# Nanobody substitutions against toxin RelG

Target, toxin RelG: MKYSLKISKKTNKTLSKIDKPTRNILLKWLYNNVHNSDNPRLHGKALQGELSNLWRYRVGKYRIIVEIQDDELVVLAIDVGIRGSIYKRK

Starting nanobody (numbered sequentially, not by an antibody scheme): QVQLVESGGGMVQPGGSLRLSCAASGFTYSILAFSWVRRAPGKGPEWVSTIGTESGRTNYADSVKGRFTISRDNAKNTLYLQMNSLKPEDTALYYCAALTARSEGRHWGQGTQVTVSS

Predicted starting complex, target first:
């Protein structure tokens, strides 16, 4: 079965604040490696335990956090940010 | 600074129930998920359950599935763990944990002790 990539409203807002060339690189990576994938866990690393559905991908200096919804075959991007930076809510 | 304060632990007999709470305060960052993690005597930390803050989806370790229920009150930033049909092997120090928007940020409470014995 193949997973569909979805991007939360909050994550879309964050992406809109990133320069367009960088945003396109991040989106292209997600589409090439996550959207329509049968193994969304092939890349990246689990967060908060081995059986957690929270997953992190690394794309250059950026980290993308997703929630993998195995019952719906959805990978939901819930956060994006620069590795090691403080990311504050606005 | 983010603070997490667990409560609701205690002593119960096998088959009993407890409801744990975790009060979260001091947030300047988005919290992406809450988890319960437990540490039994002589053992390392064991993941118990996670709830996503945006989706509301819950996940459980196989050892507690069907017996424990994670939930939260969005308005109060309070996390709960309803524990039913408790077994001696559930005896542990229970911590709540938060995954923040800092990606690597983990915040832990002090823990609340749960003891299940006859």
């Amino acid at each position: 079965m193949k997973y569909s990539l979805k991007i939360s409203k909050k994550t879309n807002k964050t992406l809109s604040k990133i320069d367009k060339p960088t945003r396109n690189i991040l989106l292209k990576w997600l589409y090439n490696n996550v959207h329509n994938s049968d193994n969304p866990r092939l890349h990246g690393k689990a967060l908060q335990g081995e059986l957690s559905n929270l997953w992190r991908y690394r794309v250059g200096k950026y980290r993308i956090i997703v929630e993998i919804q195995d019952d719906e075959l959805v990978v939901l991007a819930i956060d994006v940010g620069i590795r090691g930076s403080i990311y504050k809510r606005k | 600074q983010v603070q997490l304060v667990e409560s609701g632990g205690g002593m119960v007999q096998p088959g009993g129930s407890l409801r744990l709470s975790c009060a979260a305060s001091g947030f300047t960052y988005s919290i992406l998920a809450f988890s319960w993690v437990r540490r039994a005597p002589g053992k390392g930390p064991e993941w118990v359950s996670t709830i996503g803050t945006e989706s509301g989806r819950t996940n459980y370790a196989d050892s507690v599935k069907g017996r424990f229920t994670i939930s939260r009150d969005n308005a109060k930033n309070t996390l709960y763990l309803q524990m039913n049909s408790l077994k001696p092997e559930d005896t542990a120090l229970y911590y709540c944990a938060a995954l923040t928007a800092r990606s690597e940020g983990r915040h832990w409470g002090q823990g609340t002790q749960v003891t299940v014995s006859s």

All structures here are computed, and every effect on binding is a prediction rather than a measurement.

## Design 1: T28V

What happens when valine replaces the binder's Thr28 in CDR1?

Prediction: Binding is expected to stay about the same. Thr28 only grazes target Lys88 and Arg89, and valine makes no lasting contact. Binder Tyr29 and Arg102 lose touch with target Ile86 at little apparent cost. The starting design remains the parent, the best design so far.

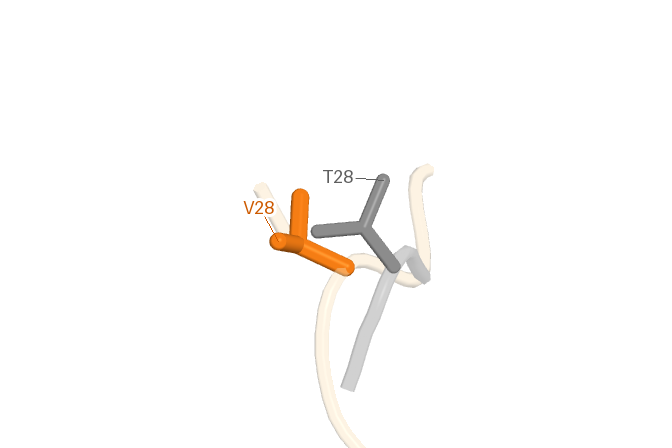
T28V, with the old side chain gray and the new one orange; target residues, blue in other close-ups, are too distant to be drawn. Here and below, any dashes link polar atoms that lie close in one sampled model; a bond that most other predictions lack is treated as absent in the text.

## Design 2: L99F

How does an aromatic ring fare in place of Leu99 in CDR3?

Prediction: The substitution is computed to be roughly neutral. Leucine rests against target Leu47, Gln48 and Leu54, whereas phenylalanine meets Gln48 and Leu51, exchanging one largely nonpolar fit for another. Some other contacts disappear, including binder Ser35's hydrogen bond to target Gln48. The parent stays.

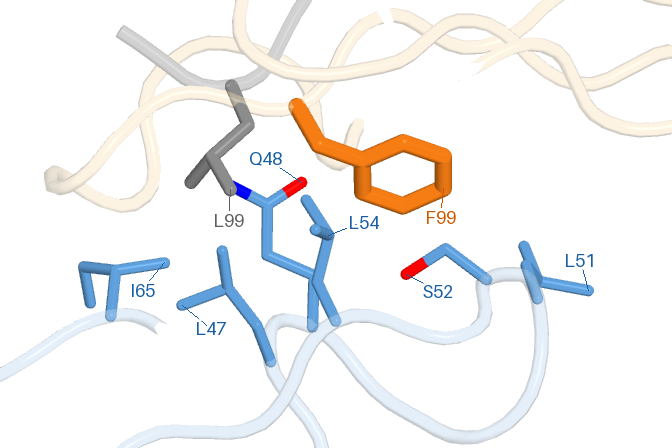
L99F with target Leu47, Gln48, Leu51 and Leu54.

## Design 3: Y29D+G52Y+R106F

What follows from placing aspartate in CDR1, tyrosine in CDR2 and phenylalanine in CDR3?

Prediction: This design is a far better predicted binder and becomes the parent. Binder Gly52 only brushed target Glu67, but Tyr52 lies against target Ser52, Leu54 and Glu67 and hydrogen-bonds to the Asn53 backbone. Binder Arg106 had no steady partner, while Phe106 meets target Gln48 and Leu51. Binder Asp29 gives up tyrosine's contacts with target Ile86 and Tyr87.

The pose also shifts. Binder Ser35 leaves target Gln48 and joins binder Thr50 in hydrogen-bonding to the backbone of target Leu51, which framework Val37 now touches. Binder Leu32 parts from target Asp79, and binder Glu104 loses its salt bridge to target Arg56. The new rings plausibly help by burying more surface, but no substitution can be credited alone.

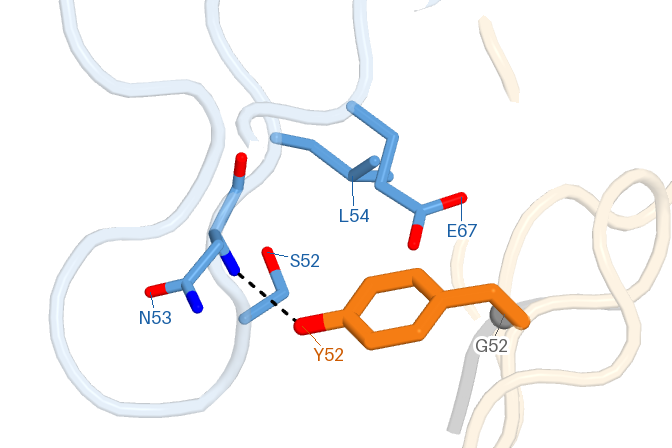
G52Y with target Ser52, Asn53, Leu54 and Glu67.

## Design 4: L32E+S55T+S103I

How does the binder respond to glutamate in CDR1, threonine in CDR2 and isoleucine in CDR3?

Prediction: The combination is predicted to weaken binding greatly and is dropped. The variant cannot be placed reliably on the target. In the parent, Leu32 sits against target Leu54, Ile65 and Ile78, binder Ser55 hydrogen-bonds to target Glu67, and binder Ser103 has no lasting contact. Burying a carboxylate on that hydrophobic patch is a likely cost, though its effect is not isolated.

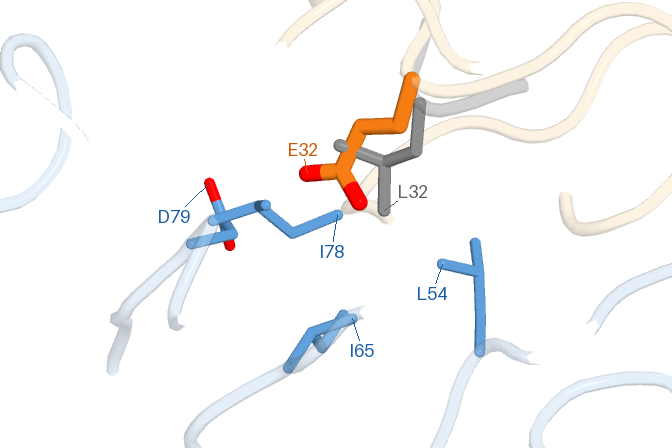
L32E, overlaid on the parent's pose, with target Leu54, Ile65, Ile78 and Asp79.

## Design 5: G105S

Does giving Gly105 in CDR3 a small polar side chain matter?

Prediction: G105S is predicted to strengthen binding and is carried into the new parent. Both glycine and serine merely skim target Gln48. The difference appears next door, where binder Glu104 gains contact with target Leu47 and salt bridges to Arg56 and Arg63. Serine is less flexible than glycine and may steady the loop so that the glutamate faces these arginines.

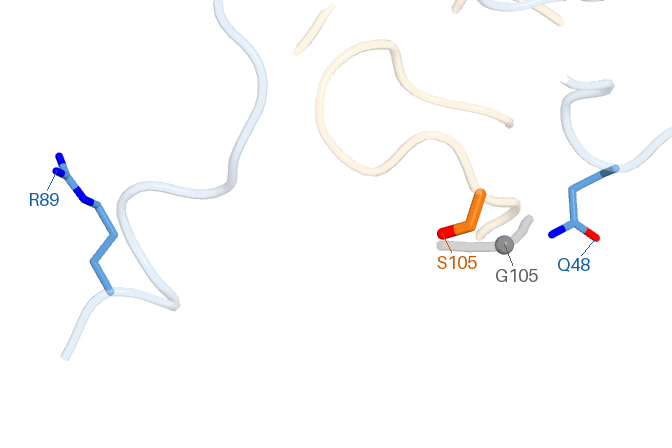
G105S with target Gln48 and Arg89.

## Design 6: S30T+A101S+R102D

What do threonine in CDR1 and serine and aspartate in CDR3 do together?

Prediction: They are computed to be strongly unfavorable, so the parent is kept. Binder Asp102 forms a salt bridge with target Arg63, which Arg102 hardly touched. However, binder Thr30 lacks serine's hydrogen bond to target Lys10, and binder Ser101 lacks alanine's backbone hydrogen bond to target Arg63. Binder Ser35 and Val37 also release target Leu51. The new charge pair apparently cannot offset these losses.

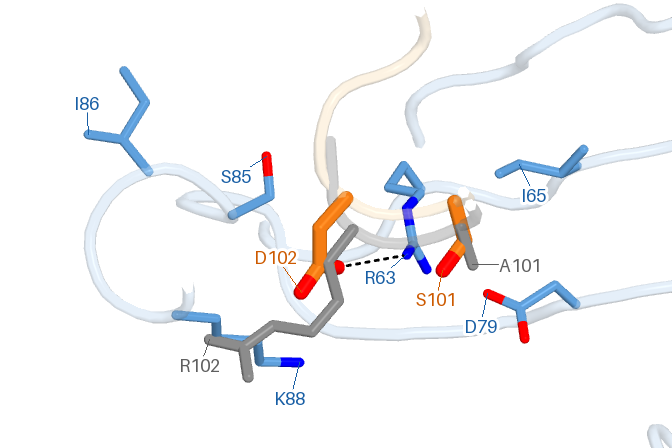
R102D and A101S with target Arg63, Ile65, Asp79 and Ile86.

## Design 7: L99F

How does phenylalanine at CDR3 position 99 behave in the current parent?

Prediction: Computed binding is again essentially unchanged, and leucine stays. Either side chain contacts target Leu47 and Leu54, although with phenylalanine, binder Val37 slips off target Leu51. This patch seems to accept a larger hydrophobic residue without rewarding it.

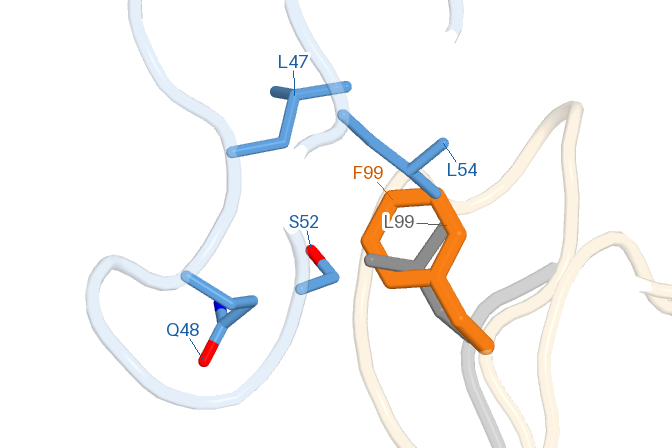
L99F with target Leu47, Gln48, Ser52 and Leu54.

## Design 8: R57G

What is the effect of removing the Arg57 side chain from CDR2?

Prediction: The variant is expected to be a much weaker binder and is set aside. Arginine forms salt bridges with target Glu67 and Asp71 and lies along Gln69. Glycine holds none of these contacts, suggesting that this acidic patch needs a positive partner.

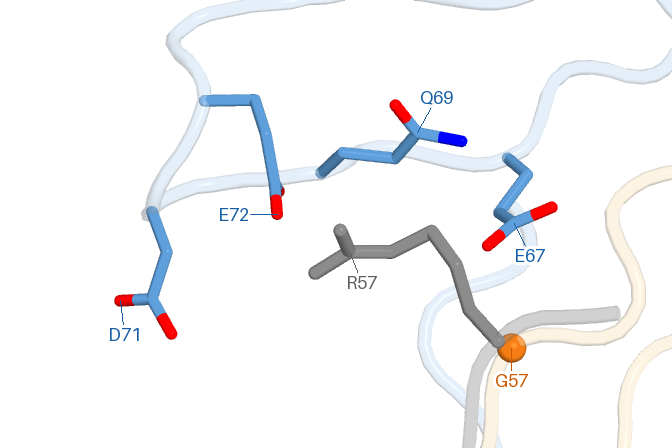
R57G with target Glu67, Gln69, Asp71 and Glu72.

## Design 9: Y52E+E54Y+A101I

What if tyrosine and glutamate trade places in CDR2 while isoleucine enters CDR3?

Prediction: This is a far poorer predicted binder, and the parent stands. No dependable bound arrangement emerges, so only the old contacts offer clues. Binder Tyr52 covered target Ser52, Leu54 and Glu67, binder Glu54 paired with target Lys10, and the backbone of binder Ala101 bonded to target Arg63. The swap removes a charge pair and may bring an acid near target Glu67, while isoleucine could crowd its site.

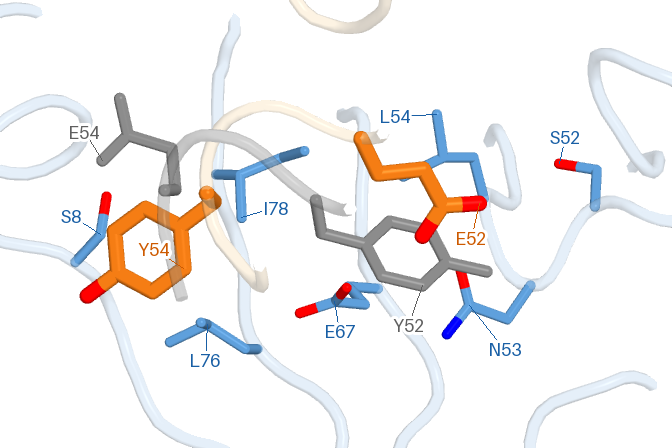
Y52E and E54Y with target Ser52, Asn53, Leu54, Glu67 and Ile78.

## Design 10: L32F+Y52L+E54Q

How does phenylalanine in CDR1 combine with leucine and glutamine in CDR2?

Prediction: The set is predicted to weaken binding sharply and is not kept. Its position on the target is uncertain. Binder Phe32 may be too bulky where leucine met target Ile65 and Ile78. Binder Leu52 has no hydroxyl to offer the target's Asn53 backbone, and binder Gln54 cannot form a salt bridge with target Lys10. Any of these could contribute.

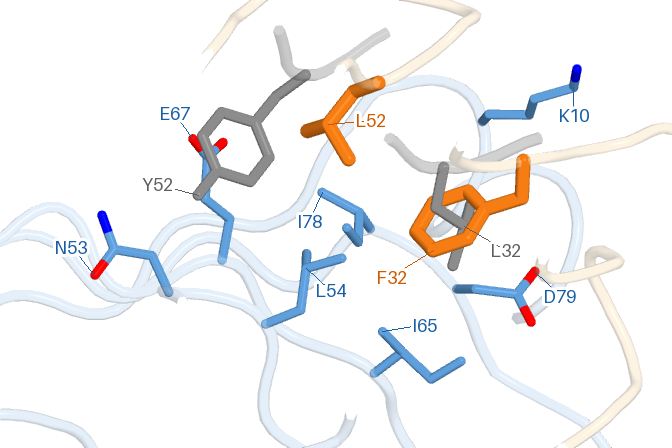
Y52L and L32F with target Asn53, Leu54, Ile65, Glu67 and Ile78.

## Design 11: T50S

What comes of trimming a methyl group from Thr50 in CDR2?

Prediction: T50S is computed to be unfavorable, so threonine stays. Thr50 hydrogen-bonds to the backbone of target Leu51, which serine scarcely reaches despite retaining a hydroxyl. Binder Ser35, Val37 and Trp47 also lose interactions with that leucine. New contacts from binder Trp47 to target Glu50 and binder Tyr52 to target Leu51 do not appear to compensate. Threonine's branch may orient its hydroxyl and support its neighbors.

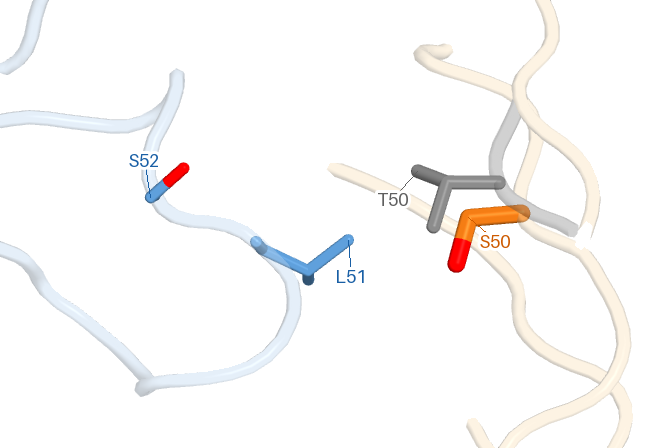
T50S with target Leu51 and Ser52.

## Design 12: R57V

How does a short, branched side chain compare with Arg57 in CDR2?

Prediction: Valine makes a much poorer predicted binder, leaving the parent in place. It only brushes target Glu67 and Gln69, and the salt bridges to target Glu67 and Asp71 vanish. Binder Val37 also loses target Leu51. As with glycine, the likely problem is missing charge and reach.

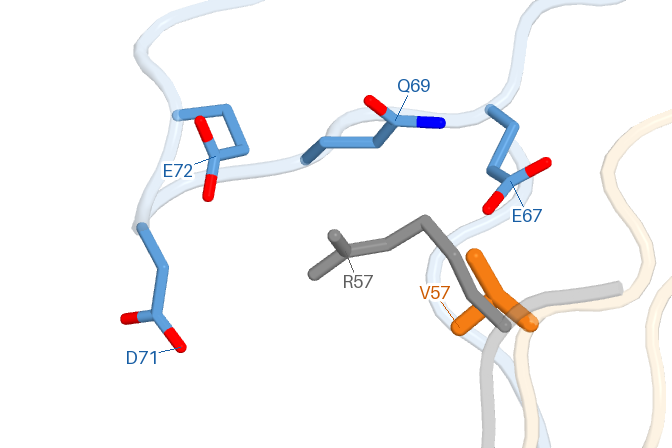
R57V with target Glu67, Gln69, Asp71 and Glu72.

## Design 13: S30R

What does arginine do in place of Ser30 in CDR1?

Prediction: Expected binding is about level with that of the parent, which is retained. Arginine gains a salt bridge to target Asp79 and a hydrogen bond to the Ile78 backbone. It also lies against target Lys10, putting like charges together where serine made a hydrogen bond, and binder Ala101 loses contact with target Asp79. The gains and costs may cancel.

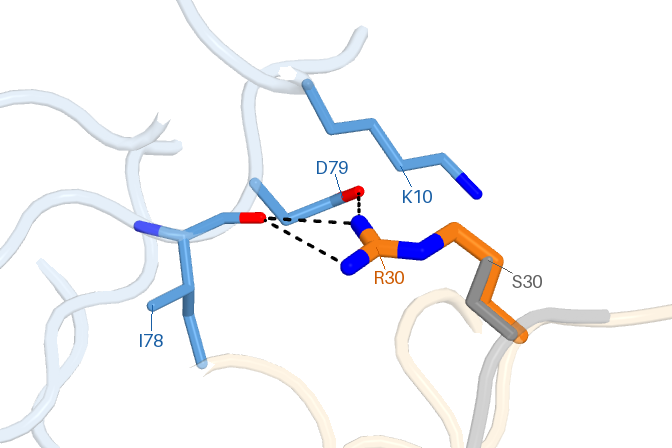
S30R with target Lys10, Ile78 and Asp79.

## Design 14: Y52D

What changes when aspartate replaces Tyr52 in CDR2?

Prediction: Y52D is computed to be highly unfavorable and is discarded. No reliable binding geometry is found. Aspartate is probably too short to reproduce tyrosine's contacts with target Ser52, Asn53 and Leu54, and target Glu67 may repel it. Made alone, this substitution points directly to the importance of binder position 52.

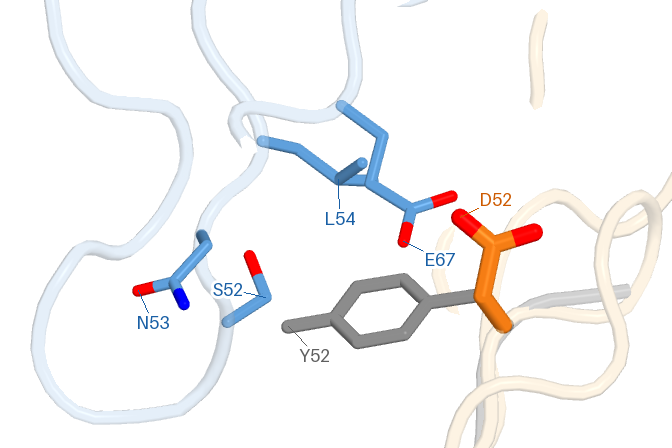
Y52D, overlaid on the parent's pose, with target Ser52, Asn53, Leu54 and Glu67.

## Design 15: L32V+A33Y+A101R

How do valine and tyrosine in CDR1 fare alongside arginine in CDR3?

Prediction: A far weaker binder is expected, and the parent is unchanged. The variant has no trustworthy placement. Binder Val32 may fall short of target Ile65 and Ile78, and binder Tyr33 may not fit where alanine grazed target Leu54. Binder Arg101 would add bulk and positive charge near target Arg63. These possible causes cannot be separated.

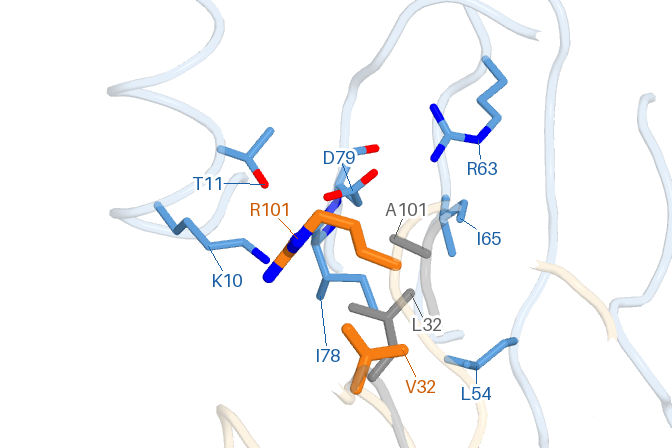
A101R and L32V, overlaid on the parent's pose, with target Leu54, Arg63, Ile65, Ile78 and Asp79.

## Design 16: S30Y

What results from an aromatic side chain at CDR1 position 30?

Prediction: S30Y makes little difference to predicted binding and is not adopted. Tyrosine leans against target Lys10, perhaps compensating for serine's lost hydrogen bond to it. Elsewhere, the backbone of binder Glu104 gains a hydrogen bond to target Gln48, while binder Ala101 loses contact with target Asp79.

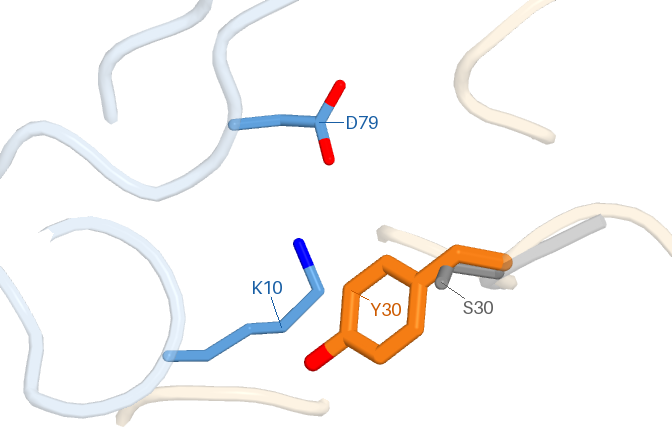
S30Y with target Lys10 and Asp79.

## Y29D+G52Y+G105S+R106F

Design 5 is the best overall. It is a far better predicted binder than the starting nanobody, and its interface is modeled with confidence.

Final sequence: QVQLVESGGGMVQPGGSLRLSCAASGFTDSILAFSWVRRAPGKGPEWVSTIYTESGRTNYADSVKGRFTISRDNAKNTLYLQMNSLKPEDTALYYCAALTARSESFHWGQGTQVTVSS

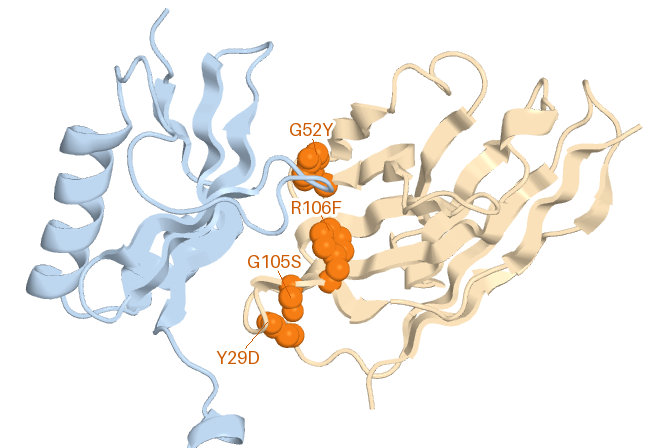
The final complex, with RelG pale blue, the nanobody pale orange and side chains that differ from the start as orange spheres.

## What RelG wants from a binder

In CDR2, the predictions favor Tyr52 against target Ser52, Asn53, Leu54 and Glu67, and the long, positive Arg57 beside target Glu67 and Asp71. They prefer threonine to serine at binder position 50, within a cluster around target Leu51 that includes binder Ser35, Val37, Trp47, Phe106 and Trp108. In CDR3, they favor Ser105 over glycine, possibly because it helps Glu104 pair with target Arg56 and Arg63.

The favored design also keeps hydrophobic Leu32 on target Ile65 and Ile78, acidic Glu54 by target Lys10 and small Ala101 by target Arg63, though these binder positions were changed only in combinations. Binder position 30 tolerates arginine or tyrosine, and position 99 phenylalanine, without predicted gain.

The predictions argue most clearly against an acid at binder position 52 and short, uncharged residues at 57. Less certainly, they discourage charge at 32 and added bulk at 33 or 101.